The binder covered a mixed surface on the DUF5004 domain-containing protein from Salegentibacter. Strands, loops and a short helical stretch of this target presented hydrophobic side chains among charged and polar ones.

Target sequence: MIKIFNLRKTFFAAGLMLLLGSCEPSNDDIAAVNISQTNLTVIDRDAMVGEWQLTTMQADTLVDLNGDGLGHVNILEETTCFDTMGITFNEDGTFSTVNSKLDFNYGVNADEFKCLSGRTDHGTWDVENDELILNLEINGEVYTDRKLIDKDTDTFGFDVSKFESSQYVDDPGDSHASHILVLAVEYTRVN

Starting sequence of the 64-residue minibinder: MKEEEAEKFTPEELLEYLLIQYIFWGGVESSKKTMKKIVKVLKKMEDTMTEEDKEAFKEILKKI

Predicted complex (target, then binder):
């Protein structure tokens, strides 16, 4: 069974787009209808194949985690916690990931944090137009995640929703370093 | 996340947070503690949930 990662948005968006996509005149050569096609972004599936390393994790604020008094919007400049994060897309339609999290629930003081790293996941993947589709296999169940991606030759990135941010940085509510939201990530091809 | 902070969110927002913690970090003790807090808050909010939210909550509870 495939489950949709974002329950609310995926349900309505898919239904509306399909209905509107068939608005027609009845094939009277269309010269009078829909004269200006909107450009569709189509990502070449084969261009995603390979190994990709996380190279940007953009926060909503200046972040100082190493205590040097210099804040950076790219969290990777403030911690090594995410240095092992990557995604590998295989030609056979399988993928694997390595993920990390900054977890502010650890320690005696509210501003103490811990890096949880080495979480691996796997599943199958595909591309439909500008959407990356990930079918994650977790605990005997499949979870489908659809991401609108922005791709160049050797990079791709996607926006991170408010609560998806908790995948990477947990508990923005009870420490000085909390309230960090991840807004976007970018991966760069390794090979 | 403290229970007090969690009470400031809508049921839909808390359900999304709960699902993300389960999917990616469900085996980690800190995430289990967070999920238990969110479940407690959601149970207090049950009268304010839509039927869609109640069904999503029931489904998530089966997994955790």
């Amino acid at each position: 069974m495939i489950k949709i990662f974002n329950l609310r948005k995926t349900f309505f968006a898919a239904g509306l787009m399909l209905l509107l996509g068939s608005c027609e005149p009845s094939n009277d050569d269309i010269a009078a209808v829909n004269i200006s096609q909107t450009n569709l972004t189509v990502i070449d599936r084969d261009a995603m194949v390979g190994e990709w390393q996380l190279t940007t994790m953009q926060a909503d604020t200046l972040v100082d985690l190493n205590g040097d008094g210099l804040g950076h919007v790219n969290i990777l400049e403030e911690t090594t916690c995410f240095d092992t994060m990557g995604i590998t897309f295989n030609e056979d339609g399988t993928f694997s990931t390595v993920n990390s999290k900054l977890d502010f629930n650890y320690g005696v003081n509210a501003d103490e944090f811990k890096c949880l790293s080495g979480r691996t996941d796997h599943g199958t993947w595909d591309v439909e137009n500008d959407e990356l589709i990930l079918n994650l296999e977790i605990n005997g169940e499949v979870y489908t995640d659809r991401k609108l991606i922005d791709k160049d030759t050797d990079t791709f990135g996607f926006d991170v929703s408010k609560f998806e941010s908790s995948q990477y940085v947990d508990d923005p509510g009870d420490s000085h370093a909390s309230h960090i939201l991840v807004l976007a990530v970018e991966y760069t091809r390794v090979n | 996340m403290k229970e007090e902070e969690a009470e400031k969110f809508t049921p839909e927002e808390l359900l999304e947070y709960l699902l993300i913690q389960y999917i990616f970090w469900g085996g980690v003790e800190s995430s289990k503690k967070t999920m238990k807090k969110i479940v407690k808050v959601l149970k207090k909010m049950e009268d304010t949930m839509t039927e869609e939210d109640k069904e999503a909550f029931k489904e998530i509870l089966k997994k955790i």

The binder's second helix ran past target Phe163, Ser166 and Tyr143. The loop after it reached target Leu116, Arg119 and Leu136, and the start of the third helix met target Lys101 and Asp103. Nothing was tested at the bench; all structures and effects on binding were a model's predictions. At each step, a script made replacements in the best design so far.

## Step 1: Tyr22 and Phe24

Binder Tyr22 was changed to Asp, and Phe24 to Ala. The tyrosine had hydrogen-bonded to target Asn139. The phenylalanine had rested against target Phe5, Leu136 and Gln167, with its backbone hydrogen-bonded to Arg119. After these replacements, the binder was predicted to hold the target far more loosely than the starting design did. The model could not place it reliably, so its new contacts were unknown. Removing both rings probably sacrificed buried surface, although the cost could not be divided between them.

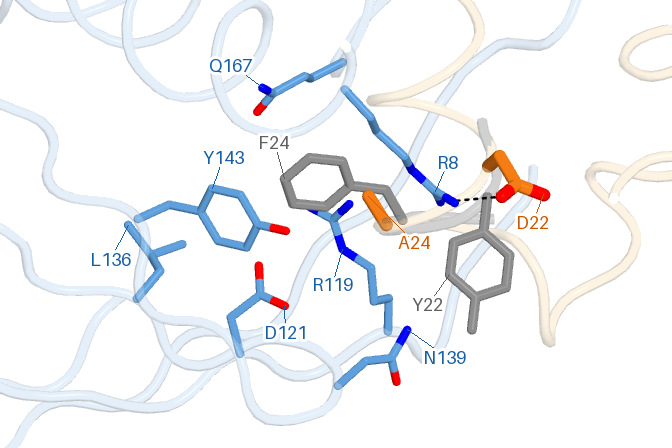
Binder Tyr22 to Asp and Phe24 to Ala, with old side chains in gray, new ones in orange, and target residues including Arg119, Leu136 and Asn139 in blue. Each close-up shows one of several predicted models, with close polar atoms joined by dashes; the text counts only contacts that most of the models share.

## Step 2: Glu5 and Tyr17

Binder Glu5 to Pro was paired with Tyr17 to Arg. Glu5, in the first helix, had only grazed target Gly173. Tyr17, in the second, had lain against target Phe163 and Ser166 and hydrogen-bonded to Asp170. The binder with this pair was a weaker predicted hit than the starting design, and no dependable bound structure emerged. Proline may have disturbed its helix, or arginine may have been a poor substitute for a flat ring.

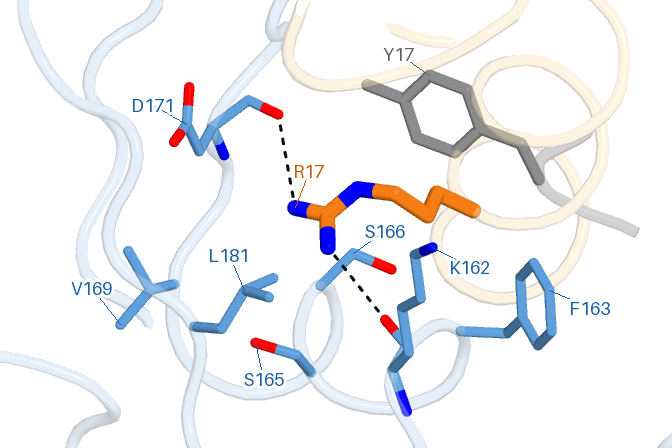
Binder Tyr17 to Arg, with target Lys162, Phe163 and Ser166.

## Step 3: Tyr17

Binder Tyr17 to Phe kept the ring that had touched target Phe163 and Ser166 and removed the hydroxyl that had reached Asp170. This variant's computed binding was far weaker than that of the starting design. Its position on the target was uncertain, but so small a chemical change suggested that a polar link to target Asp170 mattered.

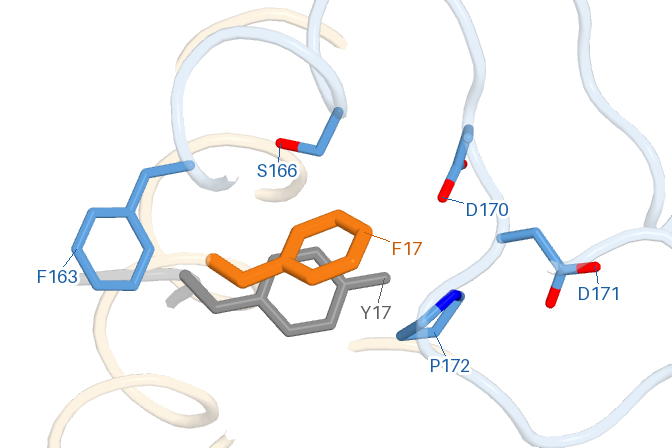
Binder Tyr17 to Phe, with target Phe163, Ser166 and Asp170.

## Step 4: Phe24

Binder Phe24 to Lys altered the loop residue that had nestled among target Phe5, Leu136 and Gln167. As a variant of the starting design, it was predicted to be a weaker binder, and its contacts could not be assigned with confidence. A flexible, positively charged side chain probably suited this partly hydrophobic site poorly, especially beside target Arg119.

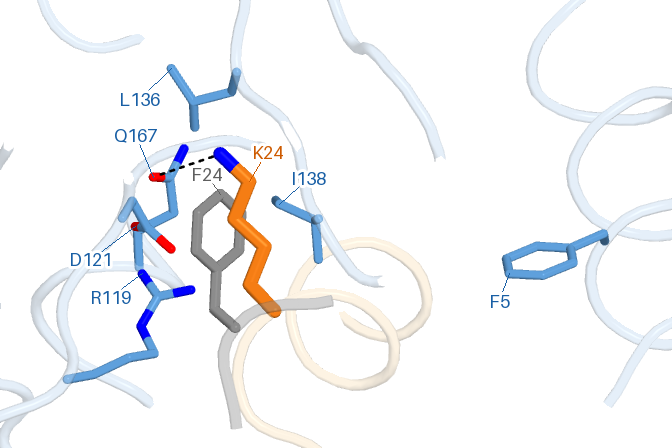
Binder Phe24 to Lys, with target Phe5, Arg119 and Leu136.

## Step 5: Glu59

Binder Glu59 to Gln removed a charge in the fourth helix, at a position with no lasting target contact. Against the starting design, the replacement was predicted to leave binding about unchanged. Glutamine found no steady partner either, which likely explained the indifference. It was not kept.

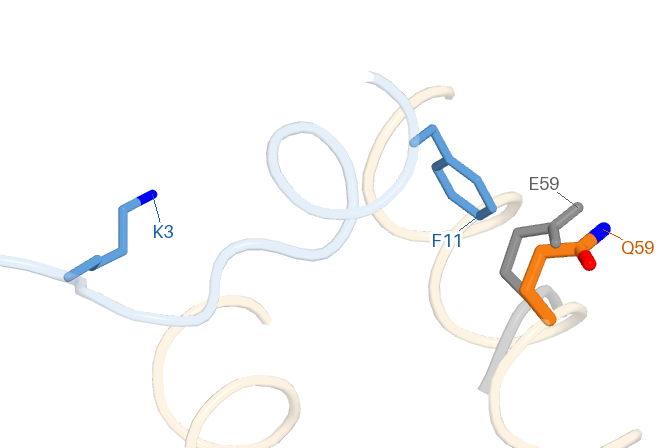
Binder Glu59 to Gln, with target Lys3 and Phe11.

## Step 6: Ile23

Binder Ile23 to Val shortened a side chain at the end of the second helix. Isoleucine had touched target Phe5 and Tyr143, with its backbone hydrogen-bonded to Arg119. After the replacement, the modelled binder held on about as tightly as the starting design. Valine retained the contacts with target Tyr143 and Arg119 and leaned on Ile138 instead of Phe5. A slightly smaller branched side chain apparently sufficed, but the starting design remained the best so far.

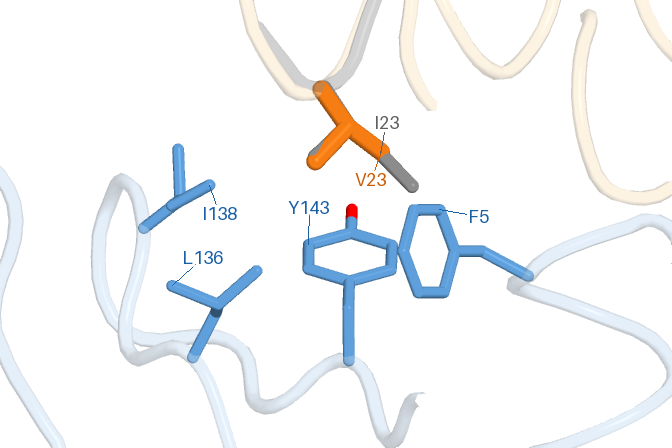
Binder Ile23 to Val, with target Phe5, Ile138 and Tyr143.

## Step 7: Tyr17 and Ser30

Binder Tyr17 to Arg was now combined with Ser30 to Arg. Tyr17 had engaged target Phe163, Ser166 and Asp170. Ser30, in the third helix, had hydrogen-bonded to target Asp103 and touched Tyr106. The binder with both arginines was a far weaker predicted hit than the starting design, with no trustworthy placement on the target. Losing the tyrosine probably contributed, as earlier steps had suggested, and the added bulk at position 30 may have compounded it.

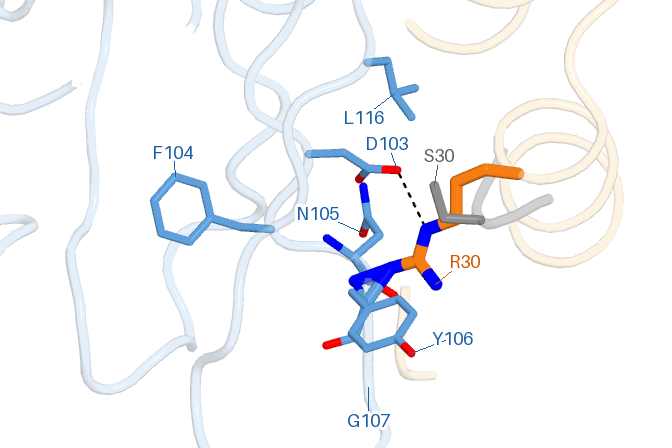
Binder Ser30 to Arg, with target Asp103, Asn105 and Tyr106.

## Step 8: Gln21 and Phe24

Binder Gln21 was changed to Arg, and Phe24 to Tyr. Gln21, in the second helix, had hydrogen-bonded to target Lys101 and Ser166, while Phe24 had contacted target Phe5, Arg119, Leu136 and Gln167. This variant's predicted binding was far stronger than that of the starting design, and it became the best design so far.

Arg21 lay against target Ser166 and formed a salt bridge with Asp170, which lost its hydrogen bond to binder Tyr17. Tyr24 kept a ring against target Leu136 and Gln167. Binder Leu19 and Lys63 gained contacts with target Tyr143, while binder Lys2 and Phe9 let go of target Asp174 and Lys162, respectively. Giving target Asp170 a charged partner while preserving aromatic packing plausibly explained the gain, but neither replacement was tested alone.

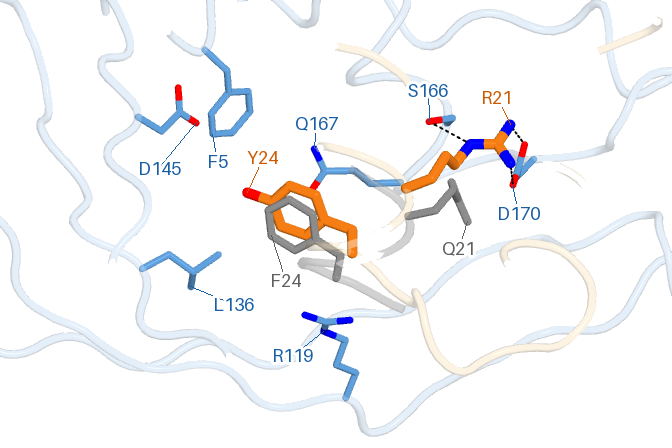
Binder Gln21 to Arg and Phe24 to Tyr, with target Leu136, Ser166, Gln167 and Asp170.

## Step 9: Met1 and Glu13

Binder Met1 to Glu came with Glu13 to Pro. The terminal methionine had brushed target Asp171 and Gly173, and Glu13 had rested on target Phe163. As a variant of the best design so far, this was a far weaker predicted binder, with no well-defined bound arrangement. Proline lacks the backbone hydrogen used in helical bonding and may have distorted the second helix. The acidic target loop may also have repelled the new glutamate.

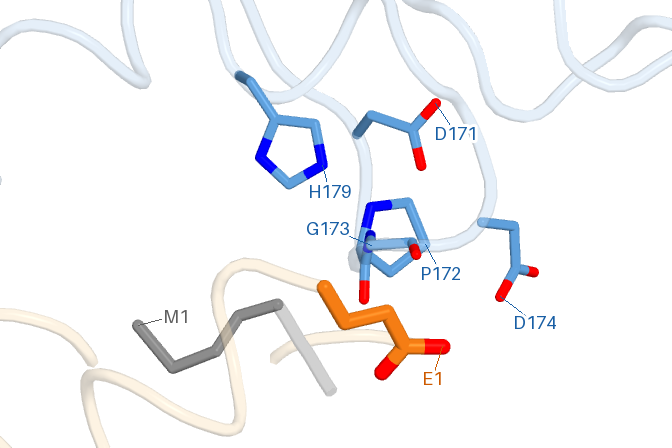
Binder Met1 to Glu, laid onto the earlier design's pose, with target Asp171, Gly173 and Asp174.

## Step 10: Ile23

Binder Ile23 to Ala trimmed a residue that by now lay against target Ile138 and Tyr143, its backbone still bonded to Arg119. Against the best design so far, the replacement was predicted to leave a far poorer binder. Alanine touched only target Tyr143, and the binder shifted. Binder Tyr24 gained a backbone hydrogen bond to target Arg119, but binder Glu13 and Ile20 left target Phe163, and binder Tyr17 left target Ser166. Since valine had been tolerated earlier, a lone methyl group was probably too small to seat the helix.

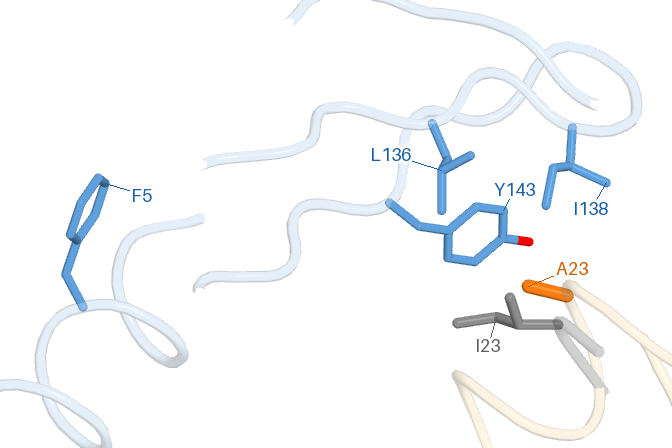
Binder Ile23 to Ala, with target Leu136, Ile138 and Tyr143.

## Step 11: Ile20 and Lys63

Binder Ile20 was changed to Met, and Lys63 to Glu. Ile20 had sat against target Phe163 and Glu164. Lys63, in the fourth helix, had formed a salt bridge with target Glu141 and a hydrogen bond with Tyr143. After these replacements, the binder was expected to hold on far more loosely than the best design so far, and its placement was unresolved. Reversing the charge opposite target Glu141 likely caused repulsion, though the more flexible methionine may also have fitted less well.

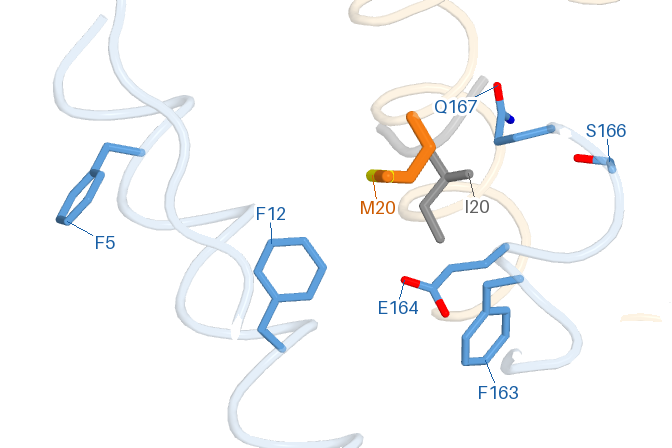
Binder Ile20 to Met, with target Phe163, Glu164 and Gln167.

## Step 12: Glu5 and Ser31

Binder Glu5 to Met accompanied Ser31 to Val. Glu5 had no persistent target partner in this design, whereas Ser31, in the third helix, had hydrogen-bonded to target Lys101. The binder with this pair was a far weaker computed hit than the best design so far, and no new contacts could be trusted. Valine has no hydroxyl to offer a lysine, which made it the likelier cause, although the methionine could not be ruled out.

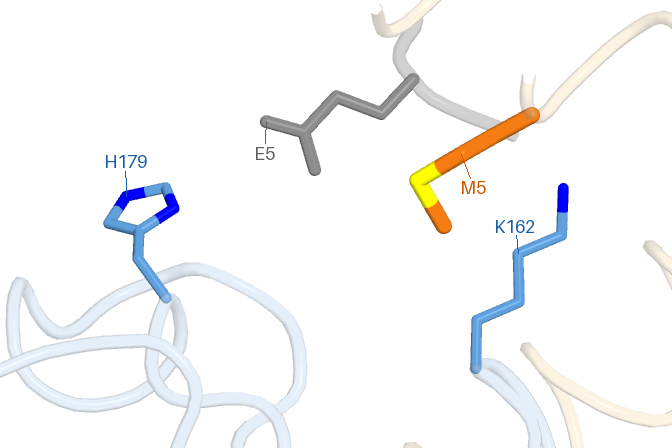
Binder Glu5 to Met, laid onto the earlier design's pose, with target Lys162 and His179.

## Step 13: Met45 and Asp53

Binder Met45 to Lys, in the third helix, was paired with Asp53 to Glu, in the fourth. Neither old residue had consistently touched the target. This variant's modelled binding was stronger than that of the best design so far, and both replacements were carried forward.

Neither new residue made steady contact. Elsewhere, binder Glu13 gained a salt bridge with target Lys162, while binder Phe9 drew away from target Phe163, and binder Tyr17 and Arg21 from target Ser166. These contacts did not clearly explain the gain. An indirect effect was possible, since glutamate favors helices more than aspartate does.

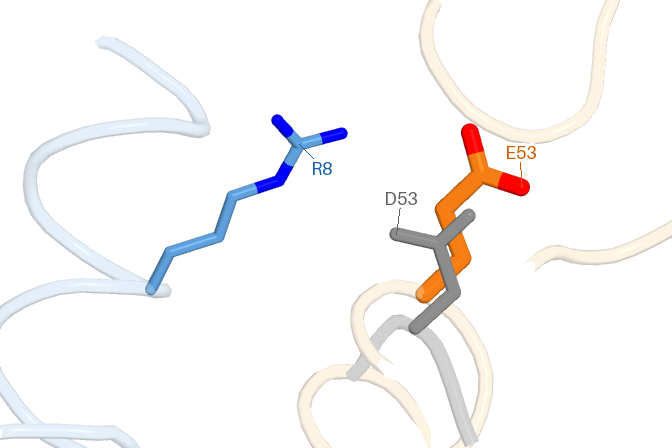
Binder Asp53 to Glu, with target Arg8.

## Step 14: Ile60

Binder Ile60 to Leu moved the branch point of a fourth-helix side chain that had made no sustained target contact. As a variant of the best design so far, it was predicted to be a stronger binder, and it was kept. Leucine reached target Ile4. Contacts also appeared between binder Lys2 and target Gly173, binder Ser31 and target Lys101, and binder Lys33 and target Asp174, the last a salt bridge. Leucine's shape probably extended the hydrophobic interface and helped the binder settle.

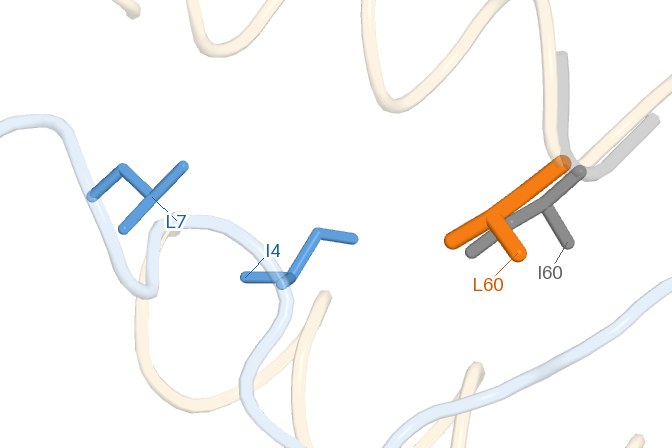
Binder Ile60 to Leu, with target Ile4 and Leu7.

## Step 15: Ser30

Binder Ser30 to Arg was tried alone, replacing the serine that had hydrogen-bonded to target Asp103. Against the best design so far, it was predicted to leave a far poorer binder, and it was dropped.

Arginine formed a salt bridge with target Asp103, hydrogen-bonded to the Asn105 backbone, and lay along Asn105 and Tyr106. However, binder Arg21 came close to the like charge of target Lys101. Binder Met1, Tyr17 and Trp25 also lost their respective contacts with target Asp171, Lys162 and Ser117. The long side chain apparently won local contacts at the expense of the wider fit.

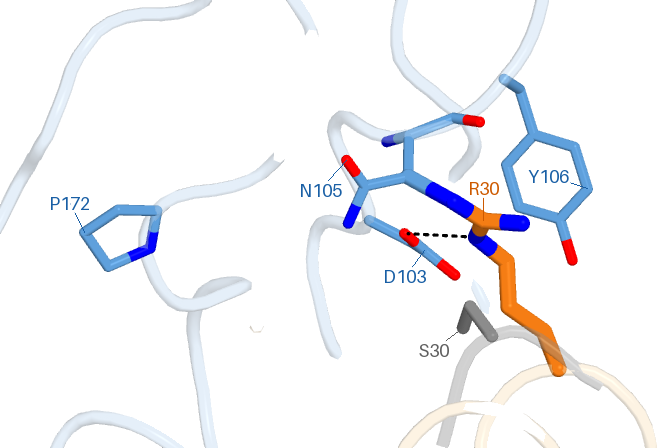
Binder Ser30 to Arg, with target Asp103, Asn105, Tyr106 and Pro172.

## The design and its target

The best design overall came from step 14 and carried Gln21 to Arg, Phe24 to Tyr, Met45 to Lys, Asp53 to Glu and Ile60 to Leu. Its predicted binding was far better than that of the start, and its interface was modelled with confidence.

Final sequence: MKEEEAEKFTPEELLEYLLIRYIYWGGVESSKKTMKKIVKVLKKKEDTMTEEEKEAFKELLKKI

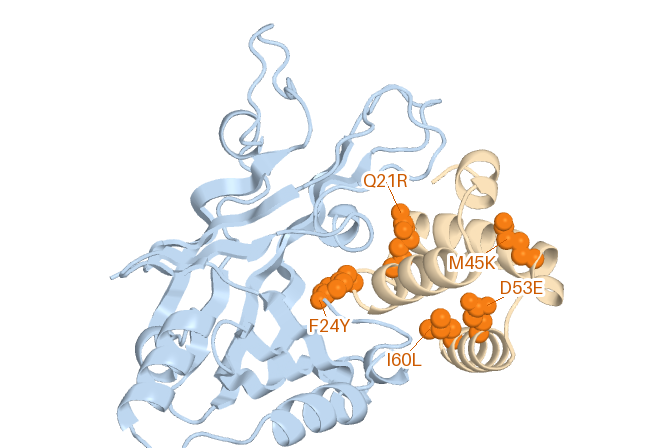
The whole final complex, with the target in pale blue, the binder in pale orange, and side chains that differ from the start as orange spheres.

The predictions favored an interface centered on the binder's second helix and the following loop. Binder Tyr17 and Ile20 covered target Phe163, and binder Arg21 paired with target Asp170. Position 23 called for a branched hydrophobic side chain against target Ile138 and Tyr143, and position 24 for an aromatic ring against target Leu136 and Gln167. Binder Trp25, never varied, spread across the target strands around Lys101 and Leu116.

Around this center, the favored design had small hydroxyl side chains at 30 and 31 for target Asp103 and Lys101, leucine at 60 for target Ile4, and a positive charge at 63 for target Glu141. The evidence for positions 20, 21, 31 and 63 came only from paired replacements.

The predictions argued against removing the binder's Tyr17 hydroxyl, shrinking position 23 to alanine, placing lysine at 24 or fitting arginine in at 30. Less directly, they discouraged prolines within the helices and acidic residues facing the target's own acids.